Interviewer: A lone tyrosine sits on a strand of this site, which belongs to an NAD-dependent epimerase/dehydratase family protein from an unclassified Vibrio. The binder is a nanobody, numbered sequentially rather than by an antibody scheme.

The target sequence is MKKVLVLGASGYVGSQLLPLLLEQGYQVTAAARHIDYLKARTEPHENLSLEYLDLADQVATQALVPDFDLIFFLVHGCSGIVN

The starting nanobody is DVQLVESGGGLVQAGGSLRLSCAASGFTISKYRMYWGRQAPGKGREWVSGISADLNTPAYASSVKGRFTISRDNAKNTLYLQMNNLKPEDTALYYCVKSGVYYYKNSDSDSPHPYWGQGTQVTVSS

Backbone model:
């Protein structure tokens, strides 16, 4: 099963992307700094997990990234896929 | 209550080996990403190695790859770091860390922030 990380997931792009990834059958981790806001904007799903991440915290970011097959990097004004 | 108790540190000569242990309580270790961090004197914290939830997929910082091996024993709820061919630059306080997963489905803990243990000192002499 493919594991997907969505970084900076609390924005509008994240709110549209997460349901699509879940519908495709991925295990999805959505990471954001404002975790309460992210929780309020996401629908419950058995394959979805939410994780706090401050991208300025290099240790936490390095710990998280290696677990995933695909990474969607969603930053203000910029989006991309990193593998 | 979540607790992480590291042990197994000590003084070792360069080229030597140590095995660090991290006994976890208050949560099921296999449900979370676990990792080791370290902090050398006068330096910031550094990620060393991590292991994924359920799949036991390891990952390593480039500085330790091929020398260190992360593992966990789910029956003992314990995380390990086998450190071989130790170098003076490996001298640091080593911390066991539980990821801050805020799971939507079944979770033993609902904490969004990583939890760091107290650390165990590793000192490598030349």
């Amino acid at each position: 099963m493919k594991k997907v990380l969505v970084l900076g997931a609390s924005g509008y792009v994240g709110s549209q992307l997460l349901p699509l990834l879940l519908e495709q059958g991925y295990q999805v981790t959505a990471a954001a700094r404002h975790i309460d806001y992210l929780k309020a904007r996401t629908e419950p799903h058995e394959n979805l997990s939410l994780e706090y991440l401050d991208l300025a915290d290099q240790v936490a970011t390095q710990a998280l990234v290696p677990d995933f097959d695909l990474i969607f990097f969603l930053v203000h004004g910029c989006s991309g896929i990193v593998n | 209550d979540v607790q992480l108790v590291e042990s197994g540190g000590g003084l070792v000569q360069a080229g030597g080996s140590l095995r660090l242990s991290c006994a976890a309580s208050g949560f099921t270790i296999s449900k979370y990403r676990m990792y080791w961090g370290r902090q050398a004197p006068g330096k910031g914290r550094e990620w060393v190695s991590g292991i994924s939830a359920d799949l036991n997929t390891p990952a390593y910082a480039s500085s330790v790859k091929g020398r260190f091996t992360i593992s966990r024993d789910n029956a003992k709820n314990t995380l390990y770091l086998q450190m071989n061919n130790l170098k003076p630059e490996d001298t640091a306080l080593y911390y066991c860390v539980k990821s801050g997963v805020y799971y939507y489905k079944n979770s033993d803990s609902d904490s969004p922030h990583p939890y760091w243990g107290q650390g165990t000192q590793v000192t490598v002499s030349s």

Designer: Every structure and change in binding here is computed, not measured. Each step makes replacements in the template, the best binder so far, and is compared with it.

Interviewer: In the binder's CDR3, Tyr102 rests against target Lys39 and Leu50, with a backbone hydrogen bond to Leu50, and Tyr104 meets target Pro44. Could Y102L+Y104M give a tighter hold?

Designer: Yes, a tighter hold is predicted, and this becomes the template. Leu102 keeps the old contacts, while Met104 adds packing against target Leu48 and Leu50 and a backbone hydrogen bond to Leu48. Flexible methionine may fit these leucines and let the backbones pair, though neither replacement is tested alone.

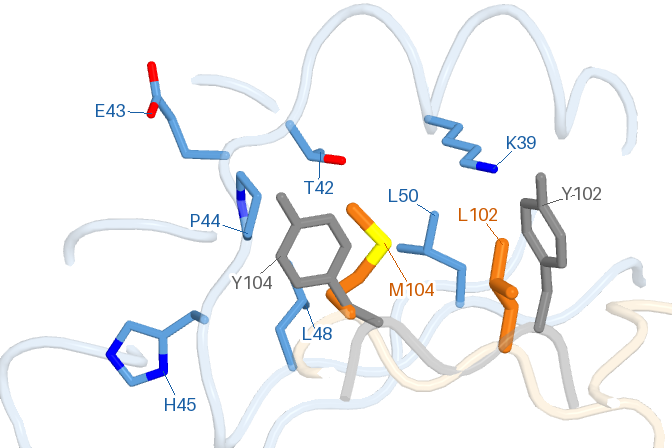
Y102L+Y104M near target Lys39, Pro44, Leu48 and Leu50, with old side chains gray, new ones orange and target residues blue. Dashes in these pictures mark polar contacts in a single prediction; the text goes by what most predictions agree on, which may be fewer bonds.

Interviewer: Binder Met104 has those contacts, His113 leans on target Tyr52, and Asp54 in CDR2 has no lasting partner. Would you expect D54L+M104F+H113W to help engagement?

Designer: No, it should hinder engagement. Phe104 reaches target Thr42 and Trp113 reaches target Ile35, but the backbone bond to target Leu48 disappears. A ring at 104 may hold the backbones apart.

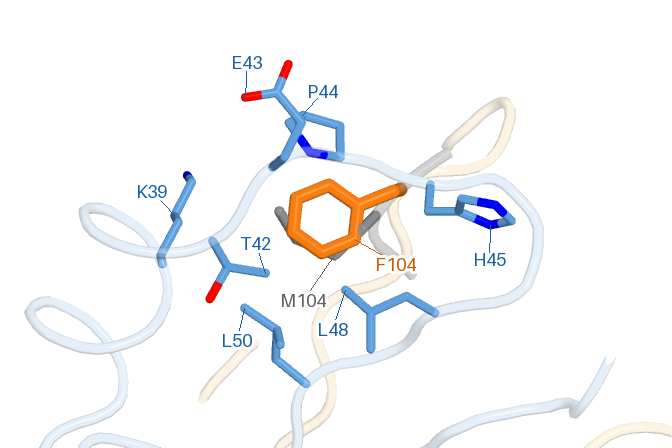
M104F beside target Thr42, Pro44, Leu48 and Leu50.

Interviewer: In CDR3, Tyr103 touches target Ser49 and Lys105 touches target Glu46. With Y103K+K105G, does the binder hold on any differently?

Designer: Not really; the prediction is about the same, so the template stays. Lys103 only grazes the strand, while Gly105 makes a backbone hydrogen bond to target His45 and Met104 gains target Lys39. Gains and losses may cancel.

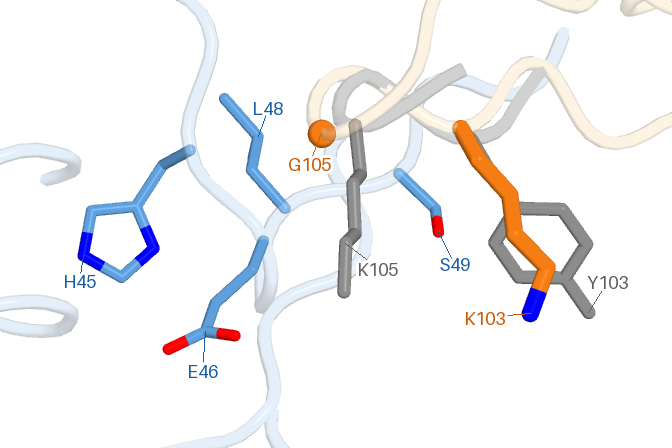
Y103K+K105G beside target His45, Glu46, Leu48 and Ser49.

Interviewer: Arg33 in CDR1 forms salt bridges with target Glu51 and Asp67 and lies against Leu64. Binder Gly100 skims target Leu50 through Tyr52, and Leu102 meets target Lys39 and Leu50. Could R33Y+G100R+L102F tighten the hold?

Designer: No, the predicted hold is far looser, with no reliable placement of the binder. Losing the charge pairing or crowding the strand could each be responsible.

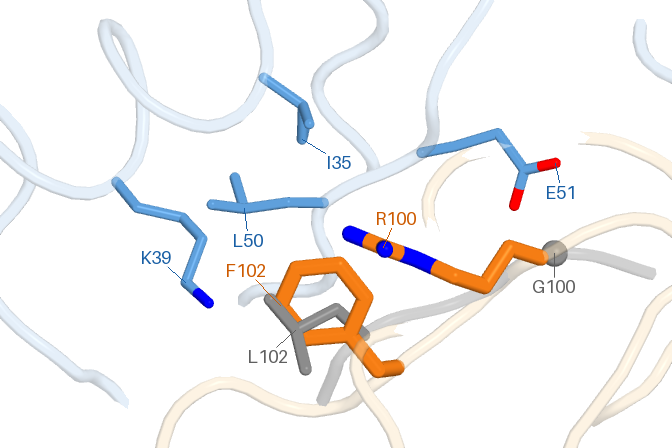
G100R+L102F near target Ile35, Lys39, Leu50 and Glu51.

Interviewer: Would you expect R33H+G100V+M104Y to help? It changes the same arginine and glycine, plus the methionine lying on the target's leucines.

Designer: No, it should hinder engagement severely. No trustworthy complex emerges, so I can only infer that histidine, shorter and mostly neutral, substitutes poorly for arginine, or that the other replacements fit badly.

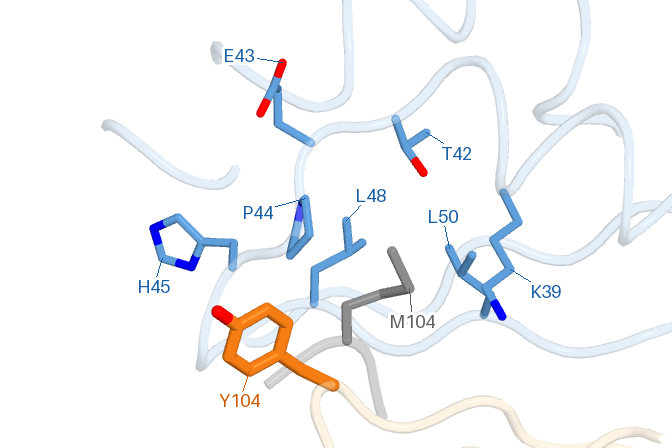
M104Y near target Pro44, Leu48 and Leu50.

Interviewer: Ser52 in CDR2 brushes target Lys3 and Asp67, and binder Leu102 sits against target Lys39 and Leu50. Does S52N+L102K change the hold?

Designer: Yes, it is predicted to lose hold. Asn52 hydrogen-bonds to target Asp67, but Lys102 hardly reaches the strand, and the backbone bonds to target Leu48 and Leu50 go. A positive charge probably suits neither the target's greasy Leu50 nor its Lys39.

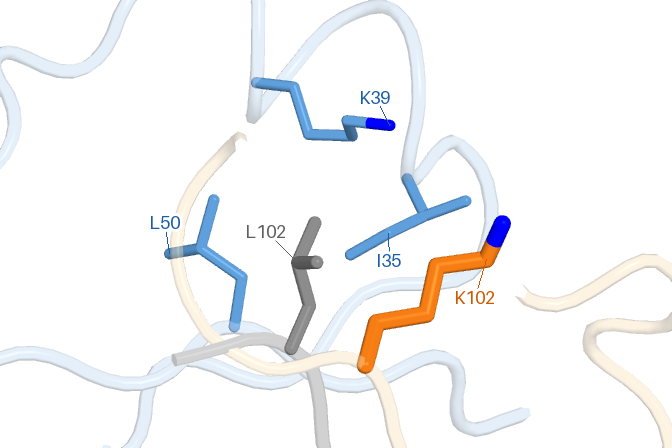
L102K near target Ile35, Lys39 and Leu50.

Interviewer: Pro112 in CDR3 touches target Ile35 and bonds to the backbone of target Tyr52. Binder His113 also meets that tyrosine, and Tyr103 meets target Ser49. Could Y103R+P112E+H113D give a tighter hold?

Designer: No, a looser one is expected. Neither acidic residue keeps a steady contact, and Arg103 only skims the strand. The target's Ile35 and Tyr52 seem to prefer rings or nonpolar partners to carboxylates.

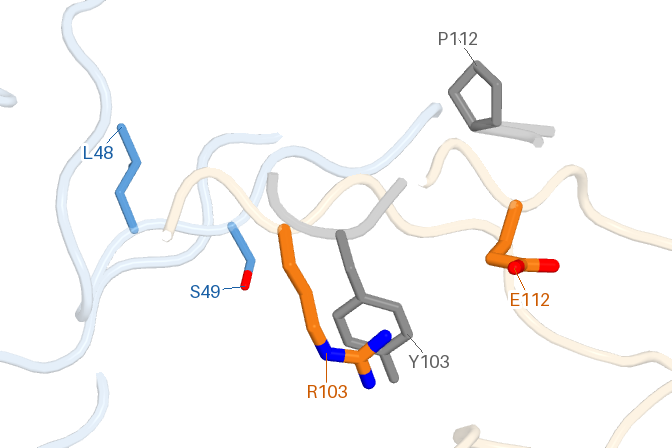
Y103R+P112E with target Leu48 and Ser49, the old binder laid onto the new pose.

Interviewer: Ala53 in CDR2 has no regular partner, Leu102 meets target Lys39 and Leu50, and Lys105 meets target Glu46. Should A53R+L102F+K105S help engagement?

Designer: No, it is predicted to hinder it. Phe102 trades target Lys39 for Ile35, Ser105 loses contact, and Arg53 merely brushes target Gln27. Binder Met104 loses its backbone bond to target Leu48, perhaps because the larger ring shifts the loop.

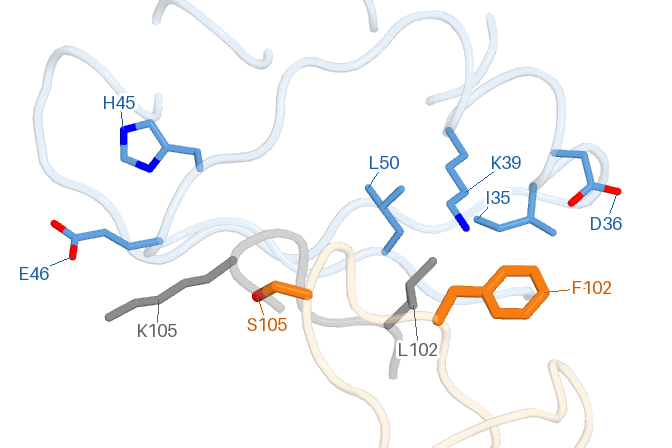
L102F+K105S near target Ile35, Lys39, Glu46 and Leu50.

Interviewer: Neither Ala53 nor Ser111 in CDR3 steadily touches the target. If we swap in A53R+S111P, does anything change?

Designer: Yes, the modelled hold weakens, though neither new residue makes a steady contact. Target Tyr52 switches its backbone bond from binder Pro112 to Gly100 and loses binder His113. Proline may reshape the loop, but the contacts don't establish a cause.

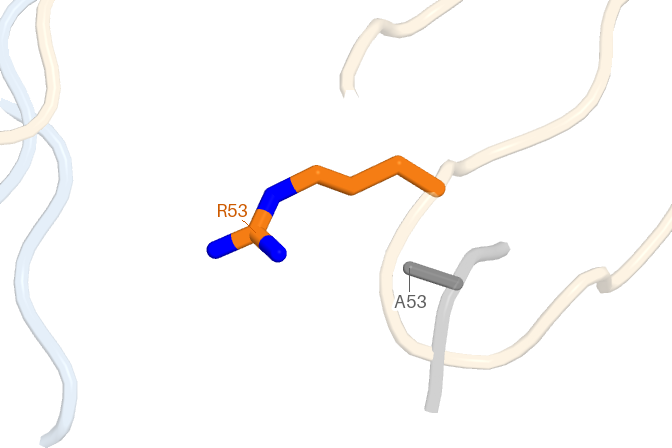
A53R, with no target residue close enough to be drawn.

Interviewer: Binder Arg33 pairs with target Glu51 and Asp67, and binder Ser52 grazes that aspartate. Could R33F+S52N tighten the hold?

Designer: No, the computed hold is far looser, and the binder finds no dependable position. Phenylalanine cannot form salt bridges, which is a plausible reason.

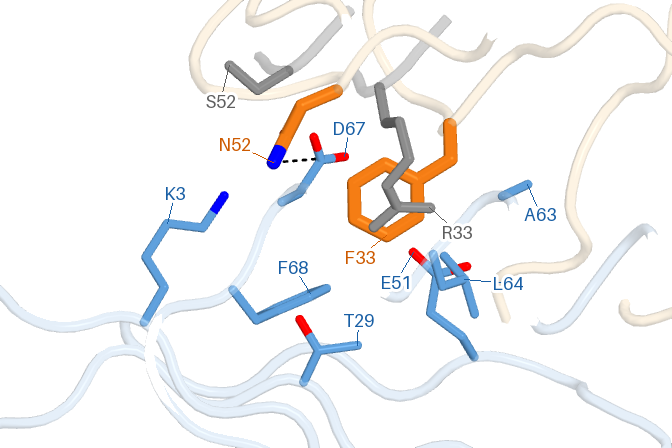
R33F+S52N near target Lys3, Glu51, Leu64 and Asp67.

Interviewer: In CDR3, Lys105 touches target Glu46, His113 touches target Tyr52, and Pro114 has no steady partner. Would you expect K105G+H113Y+P114A to help?

Designer: Yes, it should help, and all three enter the template. Gly105 bonds to the backbone of target His45, Tyr113 lies against target Tyr52, and Ala114 stays free. Binder Arg45 gains a salt bridge to target Asp57, and Met104 reaches target Lys39. K105G brings no net gain alongside Y103K, so positions 113 and 114 may matter here.

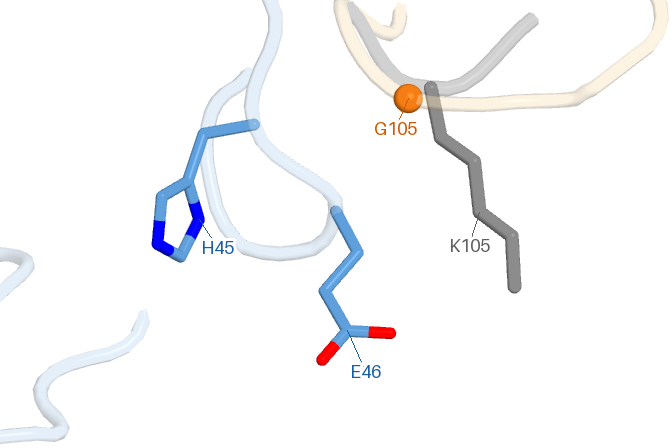
K105G beside target His45 and Glu46.

Interviewer: In CDR1, Arg33 retains its salt bridges and Tyr35 covers target Val59 and Ala63. Binder Tyr103 still meets target Ser49. Does R33S+Y35W+Y103L hold on any differently?

Designer: Yes, it is predicted to hold far less well, with no credible arrangement to inspect. Serine probably cannot reach the target's acids, and tryptophan may crowd its helix.

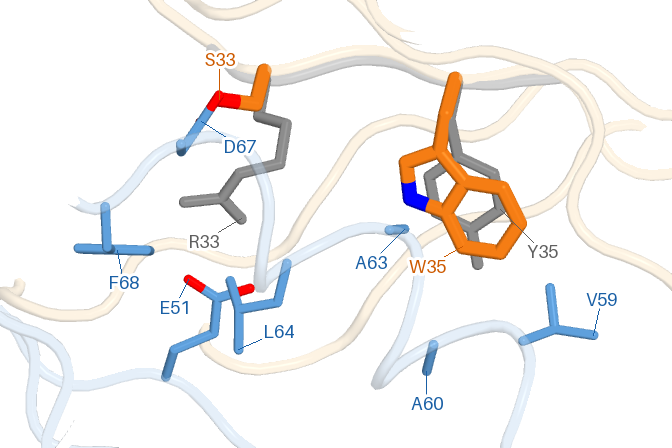
R33S+Y35W near target Glu51, Val59, Ala63 and Asp67, the variant laid onto the earlier design's pose.

Interviewer: Binder Tyr35 lies on that helix, and Ser99 in CDR3 just reaches target Glu51. Could Y35R+S99L give a tighter hold?

Designer: No, a far looser hold is predicted, and the placement is uncertain even with Arg33 present. Charge may be unwelcome on this nonpolar patch, or leucine may disturb the pairing at target Glu51.

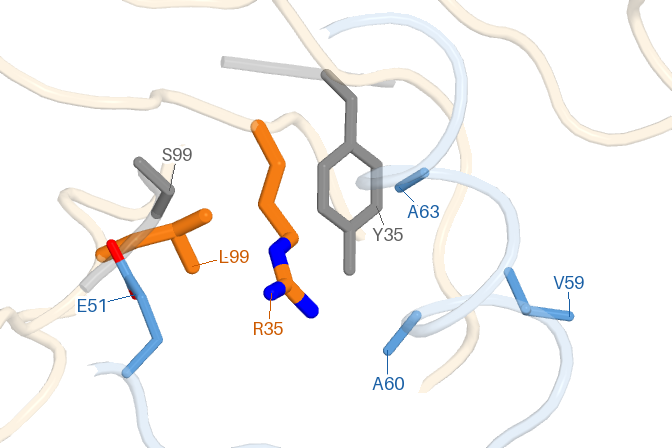
Y35R+S99L near target Glu51, Val59, Ala60 and Ala63.

Interviewer: Binder Met104 now contacts target Lys39, Leu48 and Leu50, with backbone bonds to His45 and Leu48. Binder Ser52 grazes target Asp67, and Val101 grazes target Ser49 and Leu50. Should S52Y+V101T+M104I help?

Designer: No, it should hinder engagement greatly. The binder's new Tyr52 hydrogen-bonds to target Ala63 and Thr101 stays marginal, but Ile104 loses methionine's contacts and only brushes target Ser49. Branching close to the backbone may fit poorly here.

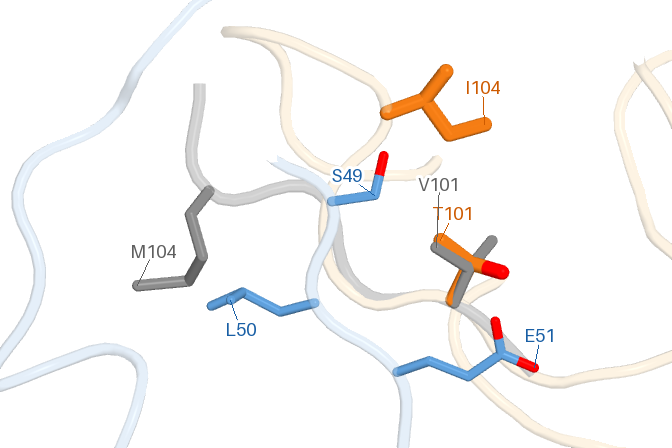
V101T+M104I near target Ser49, Leu50 and Glu51, the old binder laid onto the new pose.

Interviewer: Binder Arg33 bridges to the target's acids, while Val101 skims its strand. With R33L+V101N, does the hold change?

Designer: Yes, the predicted hold falls sharply, leaving no convincing complex. Every variant lacking Arg33 behaves this way, which implicates the arginine, although it is never replaced alone.

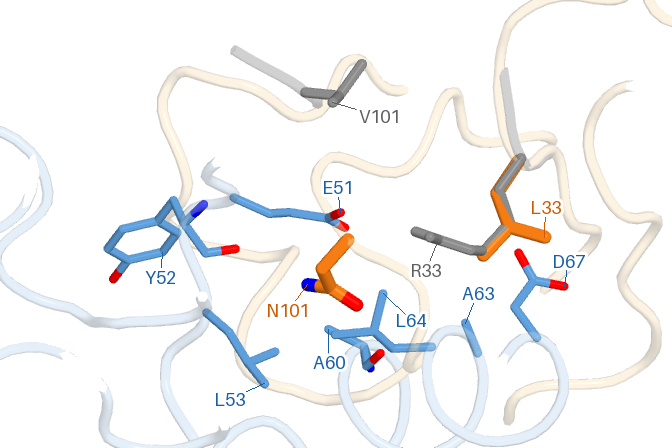
R33L+V101N near target Glu51, Tyr52, Leu64 and Asp67, the variant laid onto the earlier design's pose.

Interviewer: Ala53 and Leu55 in CDR2 have no lasting partners, and Tyr103 rests on target Ser49. Could A53R+L55Y+Y103K tighten the hold?

Designer: Yes, a tighter hold is predicted, making this the template. Arg53 forms a hydrogen bond involving backbone with target Asp67, despite the like charge of target Lys3 nearby. Tyr55 and Lys103 touch only lightly. Binder Arg33 releases target Asp67, while framework Trp47 hydrogen-bonds to target Asp57. The binder may settle differently on the helix, but A53R also appears in losing steps, so the credit belongs to the combination.

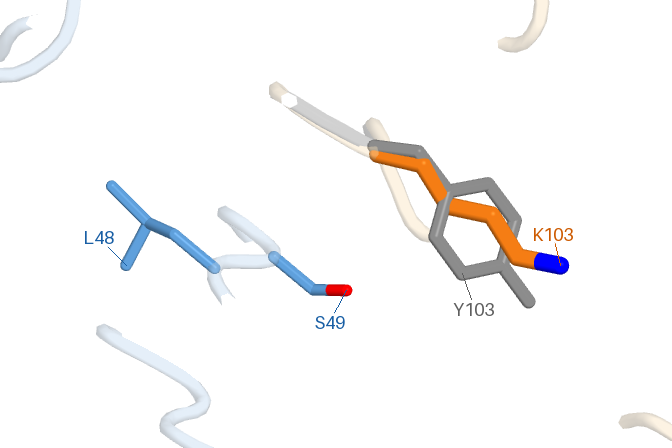
Y103K beside target Leu48 and Ser49.

Interviewer: Which design comes out best overall?

Designer: This one, predicted to bind far better than the start. It carries A53R+L55Y+Y102L+Y103K+Y104M+K105G+H113Y+P114A.

Its sequence is DVQLVESGGGLVQAGGSLRLSCAASGFTISKYRMYWGRQAPGKGREWVSGISRDYNTPAYASSVKGRFTISRDNAKNTLYLQMNNLKPEDTALYYCVKSGVLKMGNSDSDSPYAYWGQGTQVTVSS

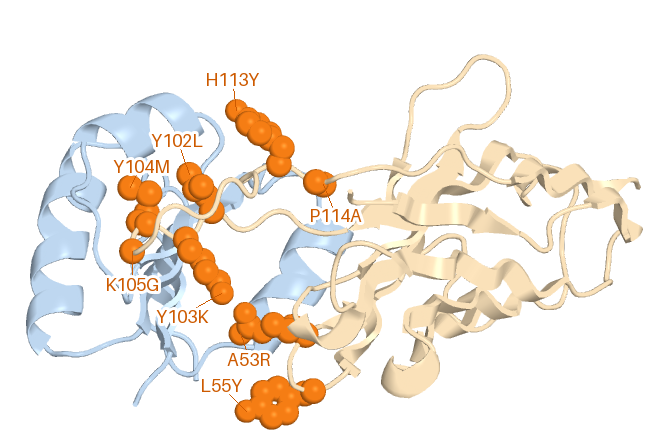
The whole final complex, with the target pale blue, the binder pale orange and side chains that differ from the start as orange spheres.

Interviewer: What does this target want from a binder?

Designer: The predictions favor a CDR3 whose backbone pairs with target His45, Leu48, Leu50 and Tyr52. That goes with leucine at binder position 102, flexible methionine at 104, glycine at 105, and Pro112 and Tyr113 against target Ile35 and Tyr52. They also favor a long, positive Arg33 facing target Glu51, with the binder's aromatic Tyr35 and Trp47 on the helix around target Ala60, and CDR2 near target Pro66 and Asp67.

They disfavor removing Arg33, enlarging Gly100, putting lysine or a ring at 102, a ring or early branching at 104, and acids at 112 and 113. Because the replacements always come in groups, each of these preferences remains an inference.